# Tuning a minibinder against a Streptomyces AraC family regulator

The target was an AraC family transcriptional regulator from Streptomyces.

Target sequence: MPTAPGSALIATTARFDAIVVPRMLGVAAMVELDRRAPTPCFFTKDHCALLVLPATGHHAIVDDDIDVHTGPDGWVALPPSHDVRWDTPPWLEGTATPRELLNGWQIRPVLEMAFRMSRSGAR

Starting minibinder: MTLEELLAEAGRVLSALGGDDLDPSSVVLLPDDMTFEEAKAKAAEKRAEGKDNVVIIPVPKSELN

The predicted pose of the binder on its target:
Amino acid sequence: MPTAPGSALIATTARFDAIVVPRMLGVAAMVELDRRAPTPCFFTKDHCALLVLPATGHHAIVDDDIDVHTGPDGWVALPPSHDVRWDTPPWLEGTATPRELLNGWQIRPVLEMAFRMSRSGAR
Amino acid sequence: MTLEELLAEAGRVLSALGGDDLDPSSVVLLPDDMTFEEAKAKAAEKRAEGKDNVVIIPVPKSELN
Repeated sequence: MPTAPGSALIATTARFDAIVVPRMLGVAAMVELDRRAPTPCFFTKDHCALLVLPATGHHAIVDDDIDVHTGPDGWVALPPSHDVRWDTPPWLEGTATPRELLNGWQIRPVLEMAFRMSRSGAR
Repeated sequence: MTLEELLAEAGRVLSALGGDDLDPSSVVLLPDDMTFEEAKAKAAEKRAEGKDNVVIIPVPKSELN
């Protein structure tokens, strides 16, 4: 199959993993991460991708709705691809300094909380 | 967005996510009708050259010729 329509910039996942979650759960996770350790993330129409240290994203798979892009054969479409936008870019704001990436182990409890609250937060 | 702006963004992404080794040859322009297998093959060629931090910019064929 061809590349995803509307992709303007595609990167291999050799030097980072992308933890892809449903958009609403990504928003909840991002809010918590911003308080603890701001984590690079971008949003698509239906999903959010959290960027973490390579080969560690699988530790964050706490639900069937989580998909991890990893390894040199993995790919992600990045901003400014169509409908793909950084919420937290991988550099410190106003600089060229890279943000440090968390280990997927550190993302896991944030996602567990977000999924749990989504199911019970309807109350 | 212009190709020039995309190349600048690719450079920023490579610098931020790939560590310190920013290399212009890590940015690959490929036809926008390429298959997933063709893109994987190009990335594998780059890996054989020691470049695993690869960014692909799909471009119209008219811009490649």

All structures and binding effects described here came from computation, not from measurement.

## 1. L14M

The first candidate made the change L14M in the binder's first helix, and its predicted affinity was higher than that of the starting design. Leucine had made no lasting contact with the target, whereas methionine rested against target A11. Its longer, more flexible side chain probably reached a nonpolar surface that branched leucine could not. This candidate became the reference, the design to beat.

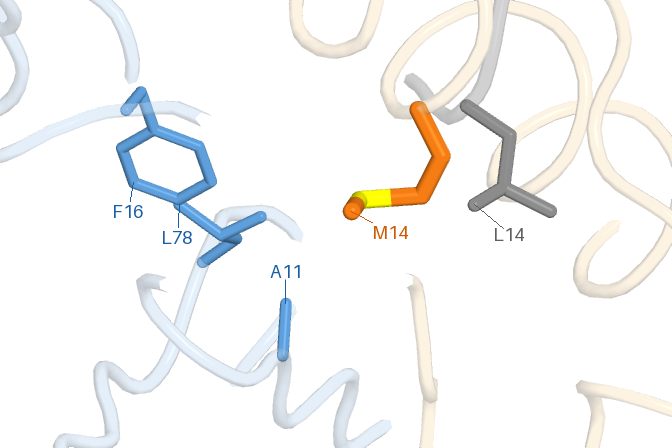
L14M with target A11, F16 and L78, showing the old side chain in gray, the new one in orange and target residues in blue. Throughout, dashed lines are the polar contacts of just the one model drawn; only those that persist from model to model count as bonds in the text.

## 2. P58S

P58S, in the binder's second strand, left predicted affinity about the same. Proline had leaned on target A8. Serine, which has the backbone NH that proline lacks, formed a backbone hydrogen bond with A8 and also bonded to the backbone of target G6. These polar links may only have made up for the lost proline contact. The reference stayed as it was.

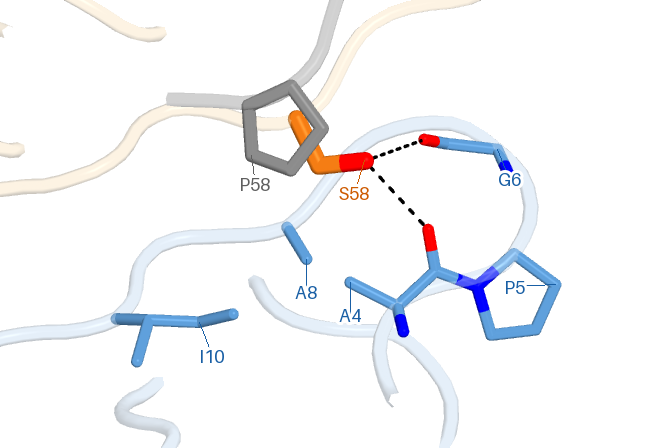
P58S with target G6, A8 and I10.

## 3. L17N

With L17N in the first helix, predicted affinity was far lower. Leucine had nestled among target F16, L51 and P90, and the asparagine version could not be placed reliably on the target. A small polar amide was likely a poor match for that greasy patch, so leucine stayed.

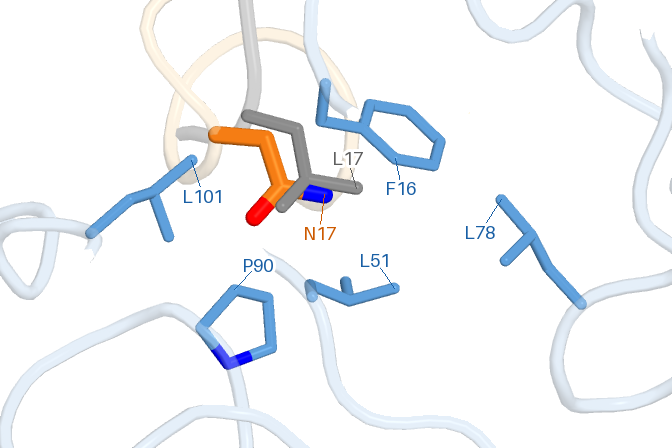
L17N with target F16, L51 and P90.

## 4. F36H

Changing the second helix with F36H made little difference to predicted affinity. Phenylalanine had lain against target W75, while the more polar histidine found no consistent partner. That aromatic contact therefore seemed to contribute little. The change was not kept.

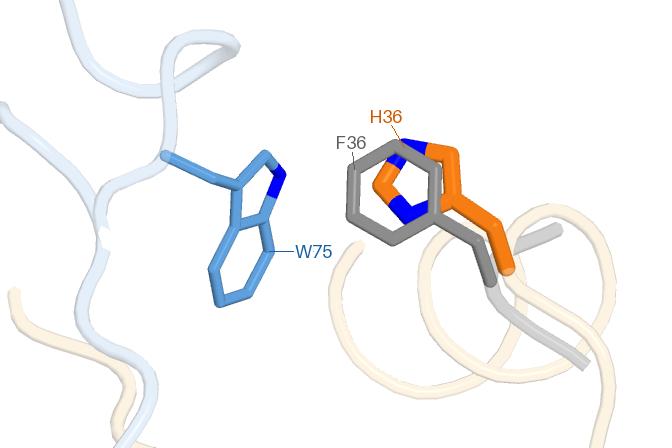
F36H with target W75.

## 5. G18A

G18A, at the end of the first helix, gave a predicted affinity similar to the reference's. Glycine's backbone hydrogen bond to target R15 gave way to a packing contact between alanine and the same arginine, and binder F36 lost touch with target W75. The exchange appeared roughly even, and glycine remained.

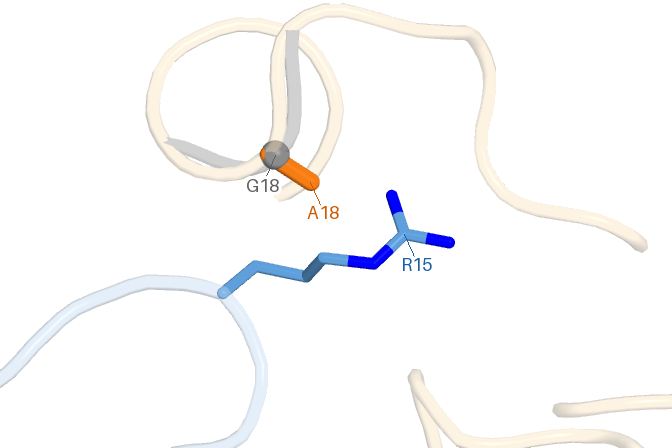
G18A with target R15.

## 6. L6P

Predicted affinity was lower with L6P, early in the first helix. Leucine had sat against target P80, and proline kept no steady hold on the target, although binder E9 now touched P80. Losing the nonpolar contact was a plausible cause, perhaps compounded by proline's tendency to disrupt helices. The change was dropped.

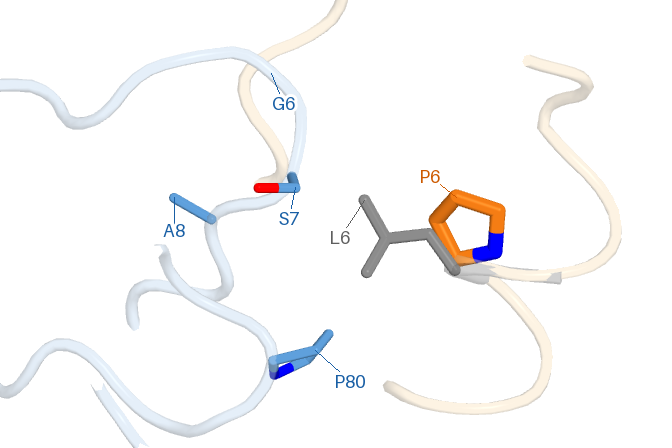
L6P with target A8 and P80.

## 7. V13I + D20E + P58S

This candidate combined V13I + D20E + P58S, and predicted affinity was higher. In the first helix, isoleucine met target W86 and W91 as valine had. In the following loop, glutamate preserved aspartate's salt bridge to target R15. Serine kept contact with target A8 and added a backbone hydrogen bond to it.

A bulkier side chain might have fitted the tryptophans more snugly, and a longer acid might have reached the arginine more easily. P58S alone had made little difference, which hinted at the other changes or the combination, but none could be singled out. All three entered the new reference alongside L14M.

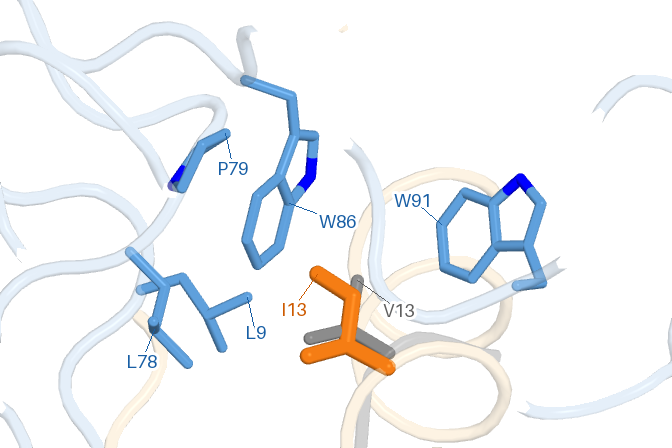
V13I with target L9, W86 and W91.

## 8. M34T + K40Y + R47Y

Together, M34T + K40Y + R47Y lowered predicted affinity. Binder loop position 34 lost its backbone hydrogen bond with target A4. In the second helix, Y40 made fuller contact with target W75 than lysine had. Binder Y47 still touched target P72 and gained a hydrogen bond to target T12, but arginine's salt bridge to target D73 was gone, as was the backbone bond from binder D52 to T12.

The lost polar links may have outweighed the new aromatic contacts, though the blame could not be divided. None of the changes was kept.

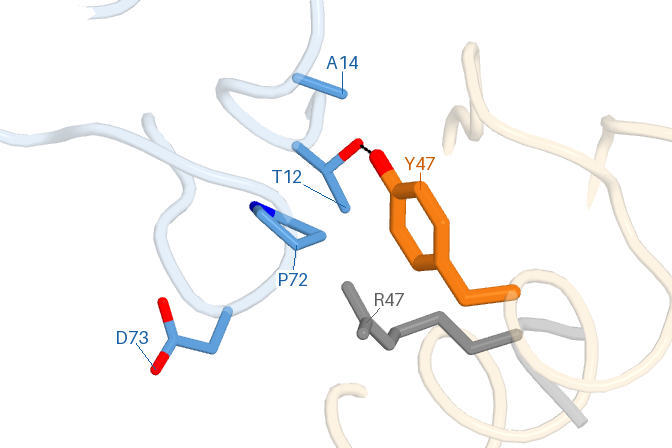
R47Y with target T12, P72 and D73.

## 9. N53D

N53D, in the loop before the binder's second strand, gave lower predicted affinity. Aspartate kept asparagine's contact with target R15 and added a salt bridge, but neighboring binder D52 lost its own bridge to that arginine. With binder E20 also engaging R15, another acid probably just competed for the same charge. The reference was unchanged.

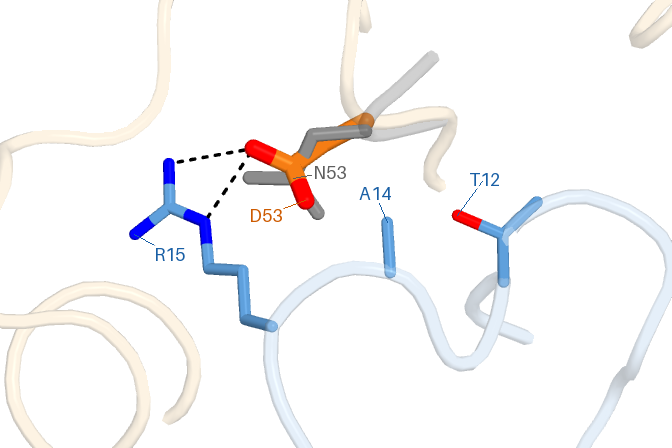
N53D with target T12, A14 and R15.

## 10. A39L

Predicted affinity held roughly level with A39L in the second helix. Alanine had only grazed target W75, while leucine reached both W75 and target I10. Meanwhile binder V54 lost its contact with W75, so the larger side chain may have redistributed packing without improving it. Alanine was retained.

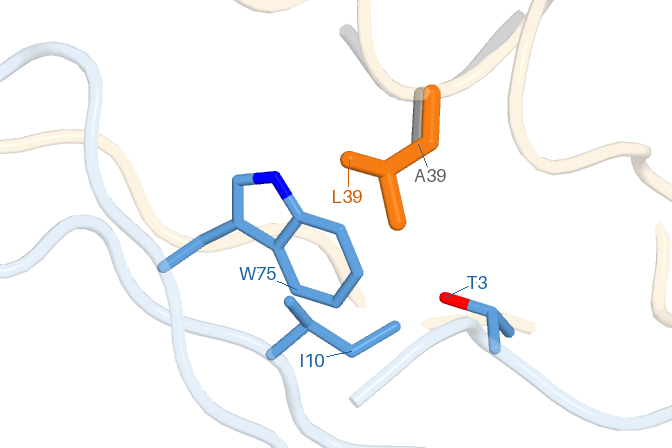
A39L with target T3, I10 and W75.

## 11. A16L

The candidate carrying A16L in the first helix had lower predicted affinity. Alanine had fitted against target P90. Leucine instead touched target W91 and P98, and binder I13 lost its contact with W91. The extra bulk seemed to disturb how the helix sat on this surface, and the change was discarded.

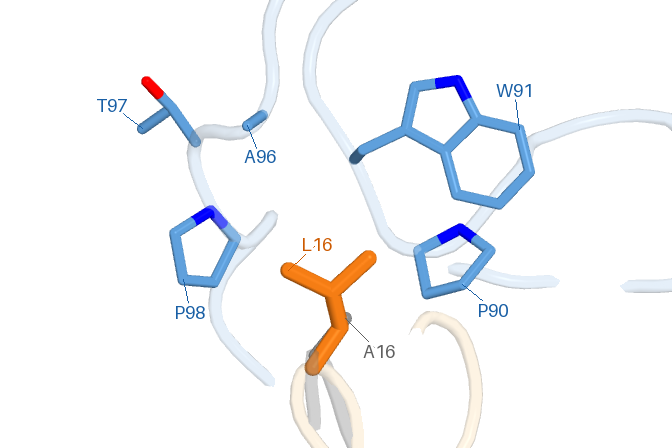
A16L with target P90, W91 and P98.

## 12. L6A

Trimming a first-helix leucine with L6A lowered predicted affinity. Like proline before it, alanine failed to maintain the contact with target P80. Because alanine suits helices well, the simplest explanation for both results was the loss of leucine's nonpolar reach. The reference kept L6.

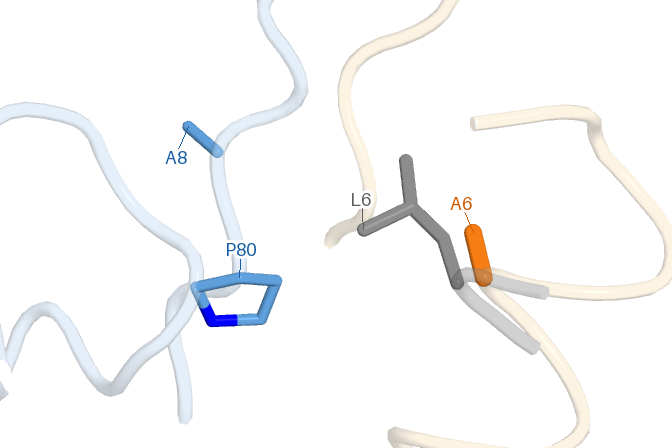
L6A with target A8 and P80.

## 13. A10Q + T35V + V55N

Predicted affinity was much lower for A10Q + T35V + V55N. Glutamine in the first helix touched target L9, as alanine had, while valine at loop position 35 lost threonine's contact with target P2. In the second strand, V55 had only brushed target L9, I10 and A11, and asparagine now pressed against A11. Binder D52 also lost its backbone hydrogen bond to target T12.

Placing polar amides against nonpolar side chains may have been costly, but the changes were not tested separately. All were left behind.

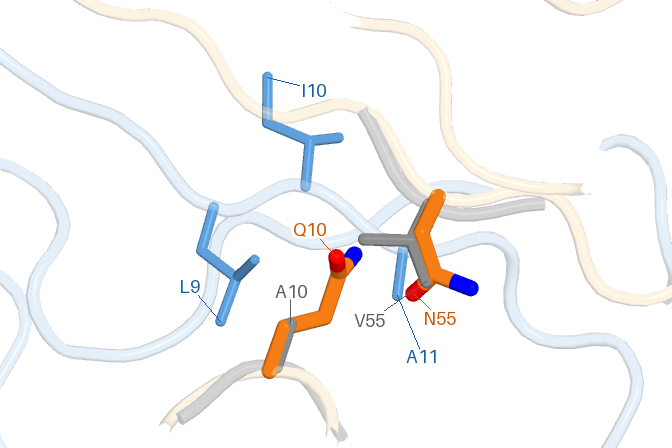
V55N and A10Q with target L9, I10 and A11.

## 14. E20Y + V54Y + V55I

The combination E20Y + V54Y + V55I sent predicted affinity far lower. Binder Y20 lay against target R15 and hydrogen-bonded to it, but could not supply glutamate's salt bridge. In the second strand, Y54 kept the backbone pairing with target T12. Binder I55 made closer contact with target L9 and A11, while binder M14 lost its hold on A11.

The missing charge and crowding along the strand were both plausible causes, and this candidate could not distinguish them. The reference stood.

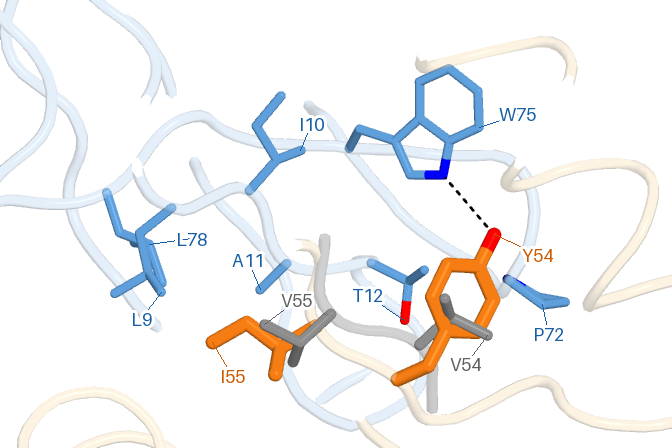
V54Y and V55I with target L9, A11, T12 and W75.

## 15. A10S

A10S added a hydroxyl group to the first helix, and predicted affinity was lower. Both alanine and serine touched target L9, so the contacts alone did not explain the result. A polar group beside leucine may have been unfavorable, and serine is also a weaker helix former. Alanine stayed.

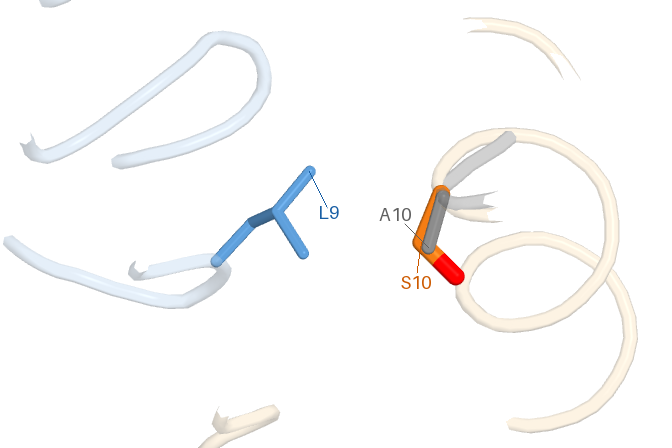
A10S with target L9.

## 16. L17Q

Far lower predicted affinity followed from L17Q in the first helix. Where leucine had fitted against target F16, L51 and P90, glutamine yielded no trustworthy bound arrangement. It is longer than asparagine yet fared similarly, suggesting that polarity was the main problem. The change was not adopted.

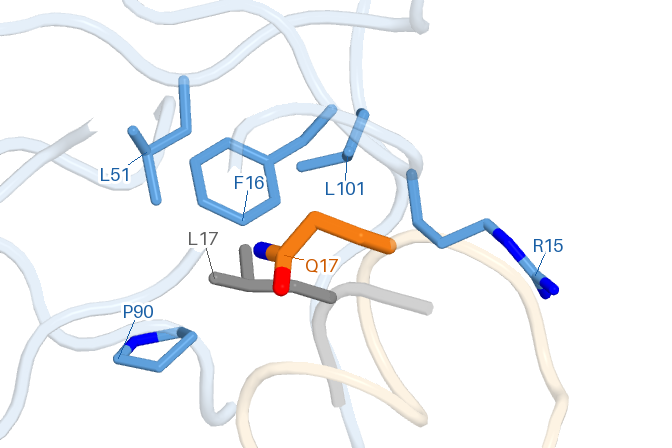
L17Q with target F16, L51 and P90.

## 17. A16E

When A16E put an acid in the first helix, predicted affinity was much lower. Glutamate kept alanine's contact with target P90 and extended to target W91 and P98, while binder S58 lost its packing against target A8. As with leucine here, a longer reach did not help. The site probably favored a small residue, with an added penalty for charge among nonpolar rings. The reference kept A16.

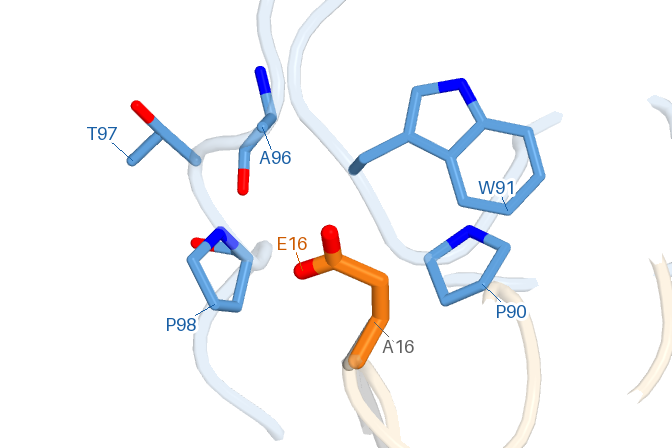
A16E with target P90, W91 and P98.

## 18. L17V + E20Q + E37V

L17V + E20Q + E37V came out lower in predicted affinity. Binder V17 still touched target F16 and P90 but no longer reached target L51. Binder Q20 replaced the salt bridge to target R15 with a hydrogen bond, and position 37 in the second helix had no persistent target contact either way.

The shorter nonpolar side chain or the lost charge pairing could each have contributed, but neither was isolated. The candidate was set aside.

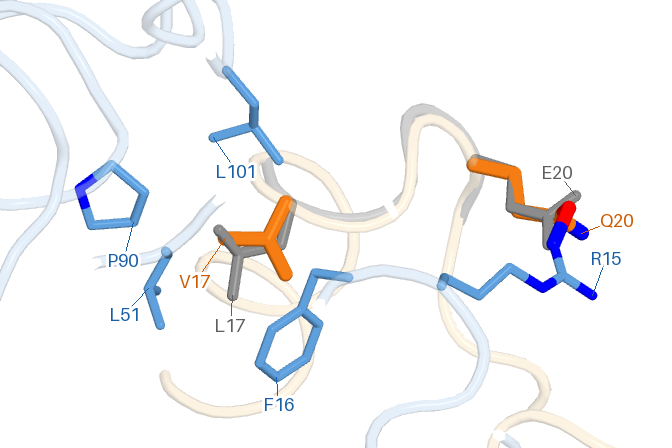
L17V and E20Q with target R15, F16, L51 and P90.

## 19. N53H

With N53H in the loop before the second strand, predicted affinity was higher. Asparagine had touched target R15, and histidine reached target F16 as well. Nearby, binder D52 gained contact with target A14 and binder V55 with target L9, while binder A43, V54 and I56 lost contact with target W75.

The mostly neutral ring probably offered a broader packing surface without competing for R15's charge as aspartate seemed to. This candidate became the reference.

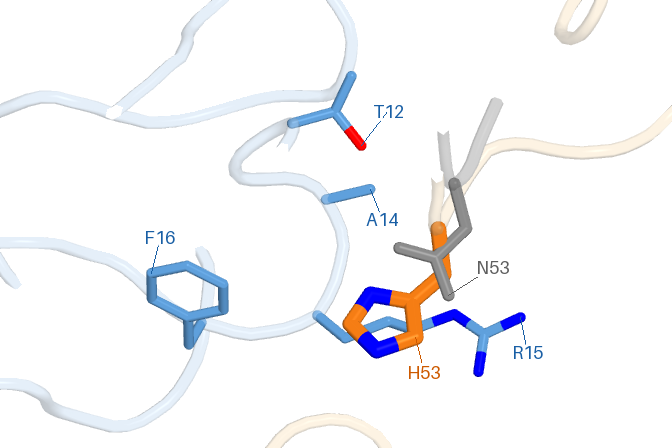
N53H with target A14, R15 and F16.

## The final design

The best design overall was candidate 19, which carried V13I + L14M + D20E + N53H + P58S. Its predicted affinity was far higher than that of the starting design, and its interface was modelled with confidence.

Final sequence: MTLEELLAEAGRIMSALGGEDLDPSSVVLLPDDMTFEEAKAKAAEKRAEGKDHVVIISVPKSELN

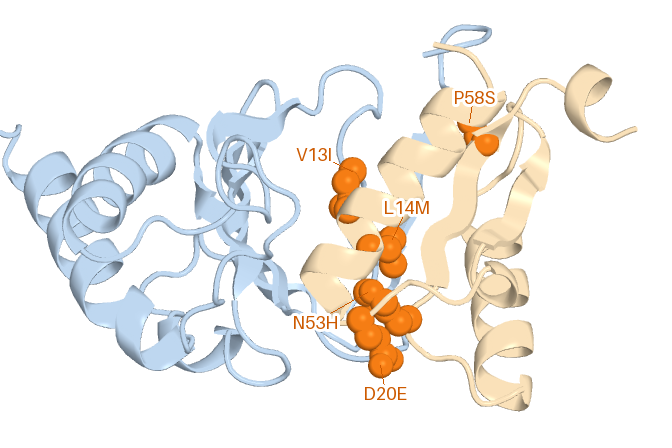
The final complex, with the target in pale blue, the binder in pale orange and side chains that differ from the start as orange spheres.

## What this target wants from a binder

The predictions favored a nonpolar face on the binder's first helix. Its clearest anchor was L17, against target F16, L51 and P90, where polar amides sharply lowered predicted affinity. Binder position 6 preferred leucine's reach toward target P80, and position 14 preferred methionine, which touched target A11. Binder I13 met target W86 and W91, though its benefit was never isolated. At binder positions 10 and 16, facing target L9 and P90, small nonpolar alanine did best among the residues tried.

The favored designs also paired the backbone of binder V54, I56 and S58 with target T12, I10 and A8. Combinations that put more bulk or a polar amide at binder positions 54 and 55 fared poorly. Adding or removing side-chain contact with target W75 seemed to matter much less.

Around target R15, the predictions favored acids at binder positions 20 and 52 and a histidine at 53 that also reached target F16. Binder R47 supplied a further salt bridge, to target D73. Every candidate that lost one of these bridges had lower predicted affinity, although other things changed each time. The clearest things to avoid were polar groups on the helix's nonpolar face, a shortened side chain at binder position 6, bulk or charge at 16, and an extra acid at 53.